A minibinder against a Lentilactobacillus DUF4145 protein

An arginine sits among the strands that form this site on the DUF4145 domain-containing protein from Lentilactobacillus, with acidic side chains and a stretch of nonpolar surface nearby. A helical minibinder of 67 residues was varied against this site, each variant being made from the best design so far, called the working design. Every structure and binding effect described here was predicted by computation, and none was measured.

Target sequence: MNEIPKKCPICEYAGIQTILSKTKPVQGKNFGSAAYMVWVTKCENCQQPAAYRVDLNPVGNPIRFELIVPIATKIHDISQVIMDLSDRFVDTYHQAQIAERYGLTEIAGMGYRKALEILVTDFAMKDLFVTDEEAVKLPLSQLINKIPNEEIRDTAKAGAWIGNDEAHYFRENPNYGIDELKGWLSAFMSYVETVEKTKQASELVNSKNKLKPKSQN

Starting binder sequence: NDDSETIDEEIRRIAERAIDQLRKQGNDRNAESVEPLAASVKDYPEEVKKIILQLLQDLYPILAALS

This is the structural model for those sequences.
């Protein structure tokens, strides 16, 4: 028998969730859809409840678990490096993910666009020597232009263009949507992580290089 | 009216609002997943009813604020 995902969606406890209730099986509304149940659970570690959609095979055994509530509160695709750089980004990105999960696609797209602007701005102030005054005055395109890597500038520009489509009544780029925006945002996050991590490595190397001449003598 | 009937009605009311909002946004799958929580509310133990109400009360304000 398939089991509930072994990881609590709130506290990440790696153990069995206690099943408090199961609904009766209900047939999915789409033609050919699997029957499903809803299971209400409680985490034995944090005591927080959850509800899962449980798809069933034809003989009535669980084959897939999908979290309904709570809304996932942990962001597993954001590194500690990004979290340390920008709490505002983390909060906004999380809000966009929540909106998307509940099918609020226009709101989610605007949220991801805002998250991109926040991350570019905080990265520029941290790593590209942009002052607070400049960050307030400069449009996003000018902050992006300060990024030294051409391919990363293009990635951020593409995200900003599609993000503008999400905020506007008419789409200028109808073949690109929220999935592309998310992908380009993810690529930009990876670049920021790389910049931050390589700065840490360079600081170590520079610290040893300063000591190296003294140690040799 | 007794406390059991009051909680059952509150669960149904909040679930109906959440389902309606999800369907207006075209999210039929999540609306479908919420429906069974309300459909069998009389059959749940009282402790489970309180948990379901808590989950729906956490969910609905987010949906309402985004409408």
């Amino acid at each position: 028998m398939n089991e509930i995902p072994k990881k609590c969606p709130i506290c990440e406890y790696a153990g069995i969730q206690t099943i408090l209730s199961k609904t009766k099986p209900v047939q999915g509304k789409n033609f050919g859809s699997a029957a499903y149940m809803v299971w209400v659970t409680k985490c034995e570690n944090c005591q927080q409840p959850a509800a899962y959609r449980v798809d069933l095979n034809p003989v009535g055994n669980p084959i897939r678990f999908e979290l309904i509530v709570p809304i996932a509160t942990k962001i597993h695709d954001i590194s500690q490096v990004i979290m340390d750089l920008s709490d505002r980004f983390v909060d906004t990105y999380h809000q966009a993910q929540i909106a998307e999960r509940y099918g609020l696609t226009e709101i989610a797209g605007m949220g991801y666009r805002k998250a991109l602007e926040i991350l570019v701005t905080d990265f520029a102030m941290k790593d590209l020597f942009v002052t607070d005054e400049e960050a307030v005055k400069l449009p996003l395109s000018q902050l992006i232009n300060k990024i030294p890597n051409e391919e990363i500038r293009d990635t951020a520009k593409a995200g900003a263009w599609i993000g503008n489509d999400e905020a506007h009544y008419f789409r200028e780029n109808p073949n690109y949507g929220i999935d592309e925006l998310k992908g380009w945002l993810s690529a930009f996050m990876s670049y920021v992580e790389t910049v931050e991590k390589t700065k840490q490595a360079s600081e170590l190397v520079n610290s040893k290089n300063k000591l190296k001449p003294k140690s040799q003598n | 009216n007794d406390d059991s009937e009051t909680i059952d009605e509150e669960i149904r009311r909040i679930a109906e609002r959440a389902i309606d909002q999800l369907r207006k946004q075209g999210n039929d799958r999540n609306a479908e997943s919420v429906e069974p929580l309300a459909a069998s509310v009389k059959d749940y133990p009282e402790e489970v009813k309180k948990i379901i109400l808590q989950l729906l009360q956490d969910l609905y304000p987010i949906l309402a604020a985004l409408s």

The first variant changed Leu55 to Pro in the binder's third helix, where the leucine lay against target Pro49, Ala50 and Val69. When proline was introduced, the predicted complex was weaker. The binder could not be placed reliably, probably because proline disrupted the helix as well as removing the leucine's packing.

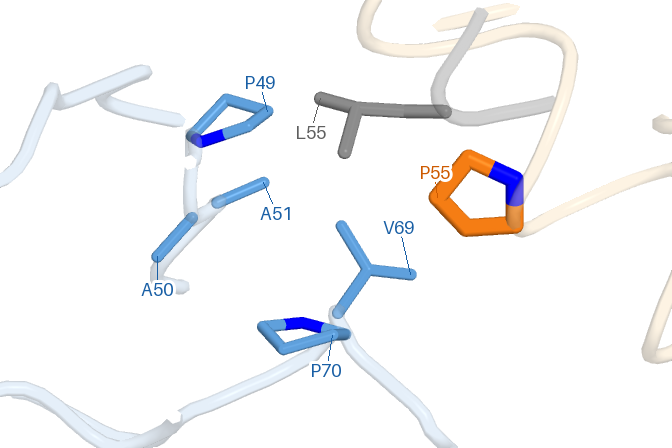
Leu55 to Pro is shown near target Pro49, Ala50 and Val69, with the old side chain gray, the new one orange and the target's residues blue. Each close-up shows one of several predicted models, with close polar atoms joined by dashes; the description keeps to bonds found in a majority of the models.

Arg23 to Glu reversed a charge in the binder's first helix, close to the positive Lys29 of the target. The substitution was computed to be about neutral for binding and was not kept. The glutamate found no lasting partner, and although binder Val48 and Ile52 reached target Val40, relieving the repulsion apparently mattered little.

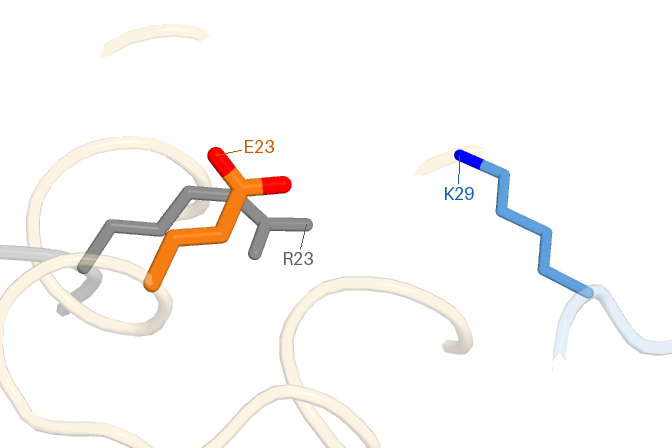
Arg23 to Glu is shown with target Lys29.

Leu59 to Asp replaced a third-helix side chain that rested on target Val69 and Tyr102. Given this substitution, binding was expected to be diminished. No dependable binding arrangement emerged, plausibly because a carboxylate is costly to bury against nonpolar surface.

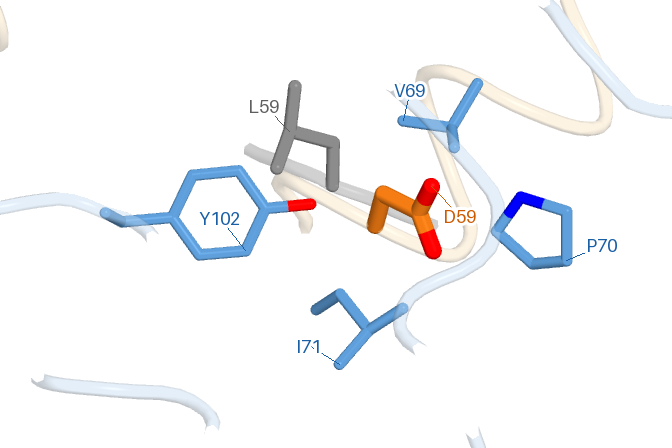
Leu59 to Asp is overlaid on the earlier design's pose, beside target Val69, Pro70, Ile71 and Tyr102.

Asn30 to Lys lengthened a second-helix residue that only grazed target Tyr102. The variant was predicted to leave the binder better able to bind, and it became the working design. Lys30 hydrogen-bonded to the backbone of target Leu67 and Ile68, suggesting that its amino group could reach carbonyls too distant for asparagine. Elsewhere, binder Tyr44 settled against target Ser21, and binder Ile52 against target Val40.

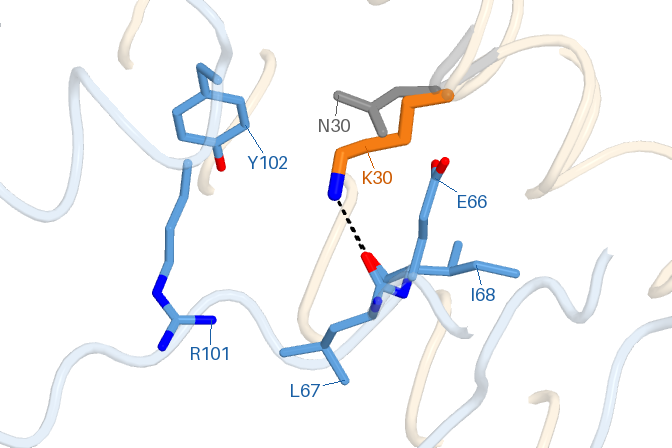
Asn30 to Lys is shown with target Leu67, Ile68 and Tyr102.

The next variant combined Arg29 to Thr, Leu37 to Met and Leu55 to Met. In the second helix, Arg29 had formed salt bridges with target Asp55 and Glu66 while lying against target Arg53, and Leu37 had touched target Val38. Leu55 had covered the patch around target Pro49. In the prediction, this looked like a far worse binder than the working design, and its position on the target was uncertain. Loss of the salt bridges was a plausible cause, though the methionines may have contributed.

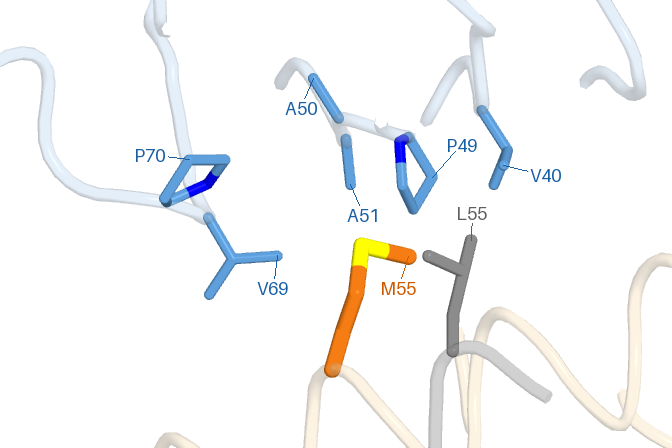
Leu55 to Met is shown with target Val40, Pro49, Ala50 and Val69.

Tyr44 to Asn altered a binder loop residue that leaned on target Ser21. With asparagine introduced, the modelled complex was about as tight as before, and the tyrosine stayed. Asn44 hydrogen-bonded to target Ser21 and touched target Leu20, while the binder shifted and traded contacts along its second helix. The gains and losses seemed to cancel.

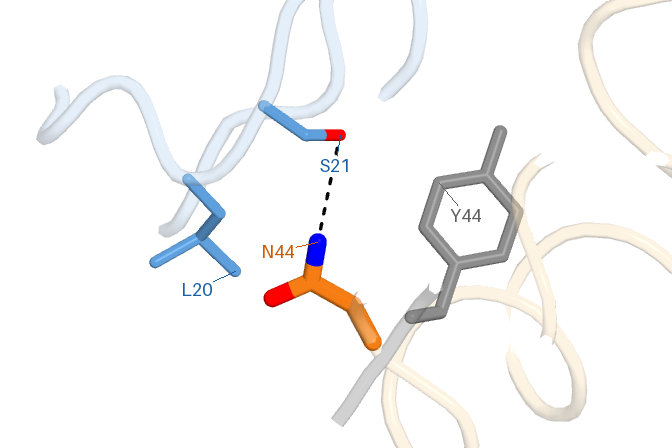
Tyr44 to Asn is shown with target Leu20 and Ser21, the old binder superimposed on the new pose.

Ser40 to Gln extended a second-helix residue that scarcely reached target Thr23. The substitution was predicted to be favorable for binding and was carried forward. Gln40 lay against target Thr23 and Lys24 and hydrogen-bonded to the backbone of that lysine, which also gained a salt bridge to binder Asp43. The longer side chain probably spanned a gap to this target loop.

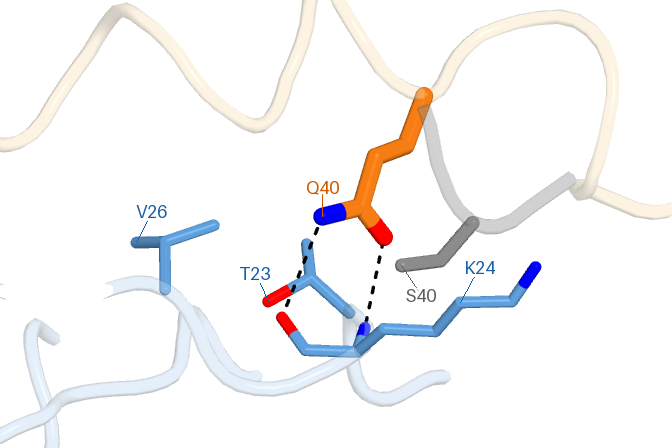
Ser40 to Gln is shown with target Thr23, Lys24 and Val26.

Gln40 to Ser was then combined with Leu55 to Trp and Gln57 to Leu. Gln40 had held the target loop and Leu55 the nonpolar patch, while Gln57, in the third helix, had no regular partner. Given these substitutions, the expected binding was greatly diminished, and no trustworthy pose was found. Earlier designs had docked with Ser40, so crowding by the tryptophan was a reasonable suspect, but it was not tested alone.

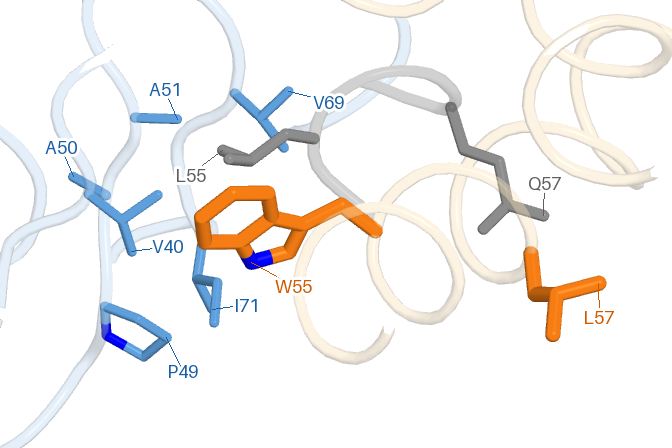
Leu55 to Trp and Gln57 to Leu are shown with target Val40, Pro49, Ala50, Val69 and Ile71.

Another variant joined Arg29 to Leu, Glu32 to Asp and Leu55 to Val. Arg29 had paired with the target's acids, and Leu55 had touched target Pro49, Ala50 and Val69. Glu32, in the second helix, had formed a salt bridge with target Arg53 and hydrogen bonds with target Lys29 and Tyr36. The variant was predicted to leave the binder much less able to bind. Leu29 still touched target Arg53 but made no salt bridges, Asp32 paired with target Lys29 instead of Arg53, and Val55 no longer reached target Ala50. The lost charge pairs and thinner packing could both have mattered.

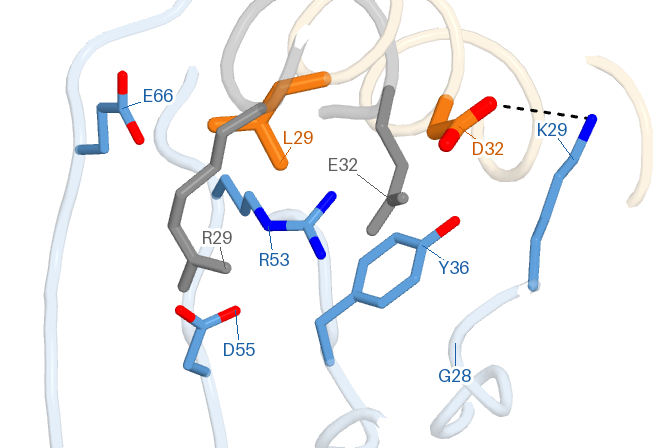
Glu32 to Asp and Arg29 to Leu are shown with target Lys29, Tyr36, Arg53, Asp55 and Glu66.

Ile52 to Arg changed a third-helix residue in contact with target Val40. As modelled, it looked like a worse binder than the working design. The arginine held no stable contact, and farther away binder Asp43 lost its salt bridge and binder Lys30 its hydrogen bond to target Ile68. A long, charged side chain may have suited the valine poorly and unsettled the fit.

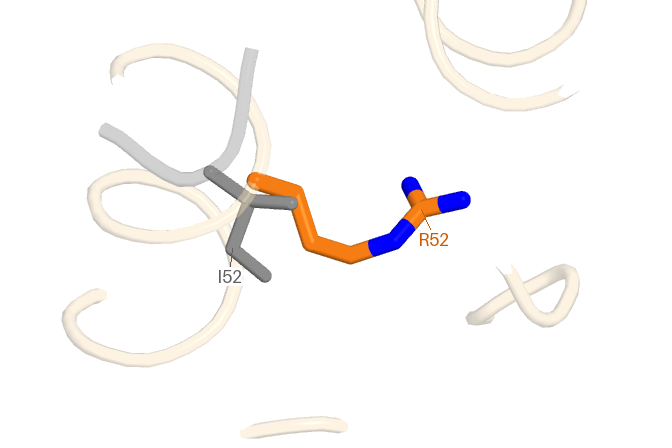
Ile52 to Arg is shown with the old binder superimposed on the new pose and no target residue near enough to draw.

Arg29 to Leu, Glu32 to Arg and Pro36 to Asp were made together in the second helix. Arg29 and Glu32 had supplied the salt bridges around target Arg53, and Pro36 had rested on target Thr23, Tyr36 and Val38. When these were introduced, the computed complex was far weaker, with no well-defined placement. Possible causes, not separable here, were the missing salt bridges, repulsion from target Arg53 and a charge on a largely nonpolar patch.

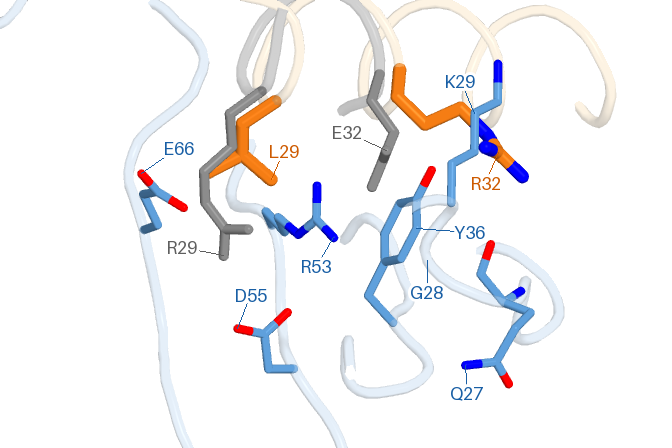
Glu32 to Arg and Arg29 to Leu are overlaid on the earlier design's pose, near target Lys29, Tyr36, Arg53, Asp55 and Glu66.

Glu35 to Tyr, Pro36 to Gln and Gln40 to Glu also fell in the second helix. Glu35 had paired with target Lys29, Pro36 had sat by target Tyr36, and Gln40 had bonded to the backbone of target Lys24. The combination was predicted to be roughly neutral for binding and was not adopted. Tyr35 made no persistent contact and Glu40 kept only target Thr23, but new packing, including Gln36 against target Val26, may have compensated.

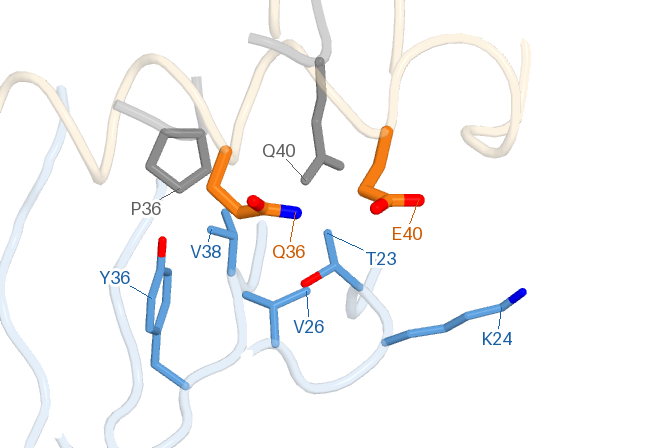
Pro36 to Gln and Gln40 to Glu are shown with target Thr23, Lys24, Val26, Tyr36 and Val38.

Ser33 to Ala, Pro36 to Leu and Ala64 to Ile came next. Ser33, in the second helix, had hydrogen-bonded to target Arg53 and touched target Ile68. Pro36 had met target Thr23, Tyr36 and Val38, while Ala64, in the third helix, had no consistent contact. Given these substitutions, binding was expected to improve, and all were kept. Ala33 retained the packing without the hydrogen bond, Leu36 added target Val26 and Met37 to the proline's contacts, and Ile64 stayed free of the target. Broader nonpolar coverage and better helix-forming residues probably outweighed the hydrogen bonds lost at binder positions 30, 32 and 33, though no single substitution could be credited.

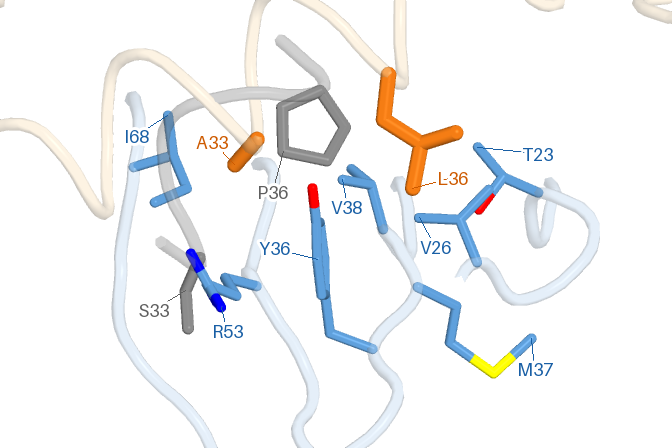
Pro36 to Leu and Ser33 to Ala are shown with target Val26, Tyr36, Met37, Val38, Arg53 and Ile68.

Glu32 to Asp and Tyr44 to Asn were then combined with Leu56 to Phe in the third helix. By this point Glu32 touched target Tyr36 and paired with target Arg53, Tyr44 lay on target Thr23, and Leu56 had no settled contact. The variant looked like a better binder in the prediction and became the working design. Asp32 formed a salt bridge with target Lys29, Asn44 hydrogen-bonded to target Ser21, and binder Leu37 took over from Ile52 on target Val40. Phe56 did not engage the target. Since Asn44 alone had earlier been neutral, the contacts did not clearly explain the gain.

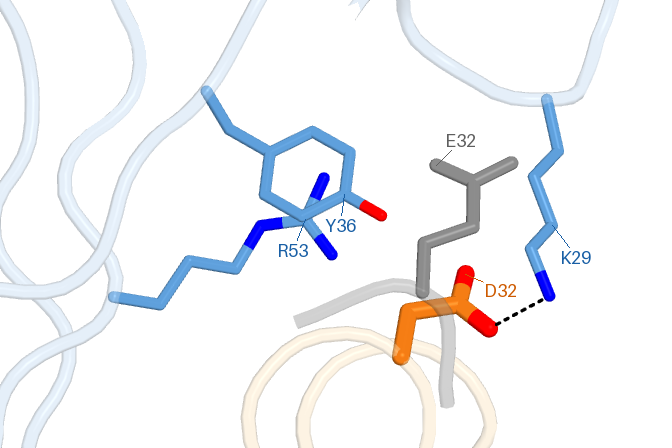
Glu32 to Asp is shown with target Lys29, Tyr36 and Arg53.

Asp43 to Glu lengthened an acid at the end of the second helix that no longer had a regular target partner. When it was introduced, the predicted complex was essentially no different, and aspartate was retained. The glutamate also went unpaired, which probably explained the result.

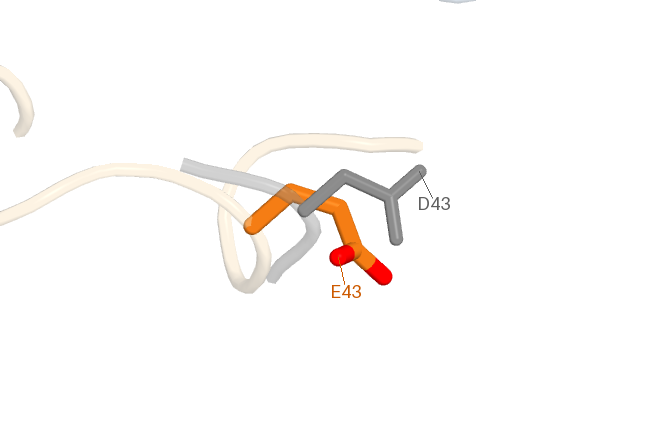
Asp43 to Glu is shown with no target residue near enough to draw.

Asp32 to Met replaced the binder acid that lay against target Lys29 and Tyr36 and paired with the lysine. The substitution was computed to be unfavorable for binding and was dropped. Methionine touched the same residues but could not form the salt bridge, suggesting that the charge contributed beyond packing.

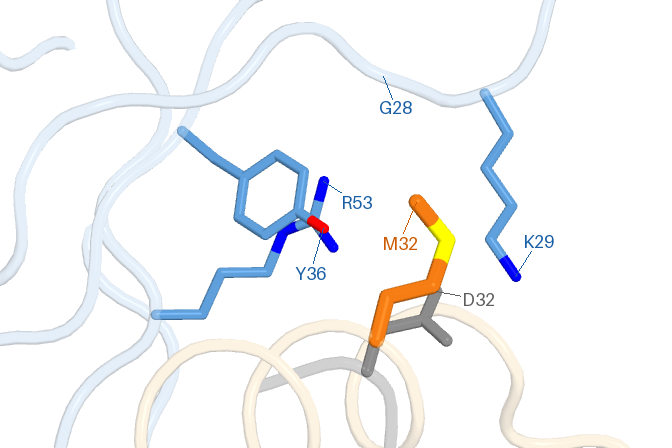
Asp32 to Met is shown with target Gly28, Lys29, Tyr36 and Arg53.

The best design overall carried Asn30 to Lys, Glu32 to Asp, Ser33 to Ala, Pro36 to Leu, Ser40 to Gln, Tyr44 to Asn, Leu56 to Phe and Ala64 to Ile. It was predicted to bind far better than the starting design, and its interface was modelled with confidence.

Final binder sequence: NDDSETIDEEIRRIAERAIDQLRKQGNDRKADAVELLAAQVKDNPEEVKKIILQLFQDLYPILIALS

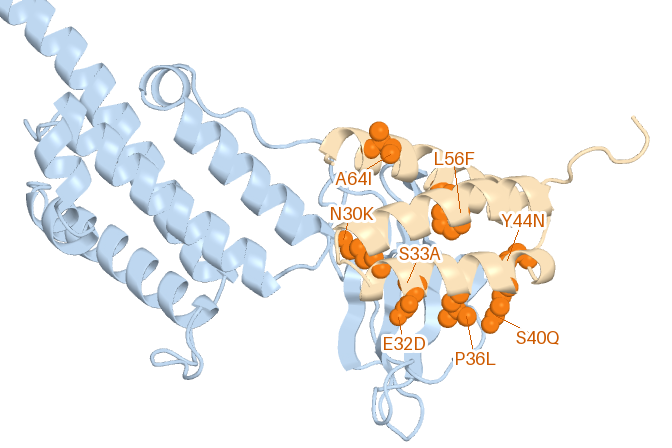
The whole final complex is shown with the target pale blue, the binder pale orange and the side chains that differ from the start as orange spheres.

The predictions favored a binder that laid nonpolar side chains across the target's strands. Binder Leu36 and Leu37 covered the area around target Val38, while binder Leu55 and Leu59 covered target Pro49, Ala50, Val69 and Ile71. Around this core they favored complementary charges: arginine at binder position 29 for target Asp55 and Glu66, and an acid at position 32 for target Lys29 or Arg53. The case for Arg29 was indirect, as it was only replaced alongside other residues. Long polar side chains able to reach the target's backbone, lysine at 30 and glutamine at 40, each helped when introduced alone, whereas the single substitutions at 23, 43 and 44 made little difference. The predictions argued against proline at 55, a charge at 52 or 59, and loss of the acid at 32. Leucine remained the safest choice at 55, since every variant that replaced it was predicted to bind less well.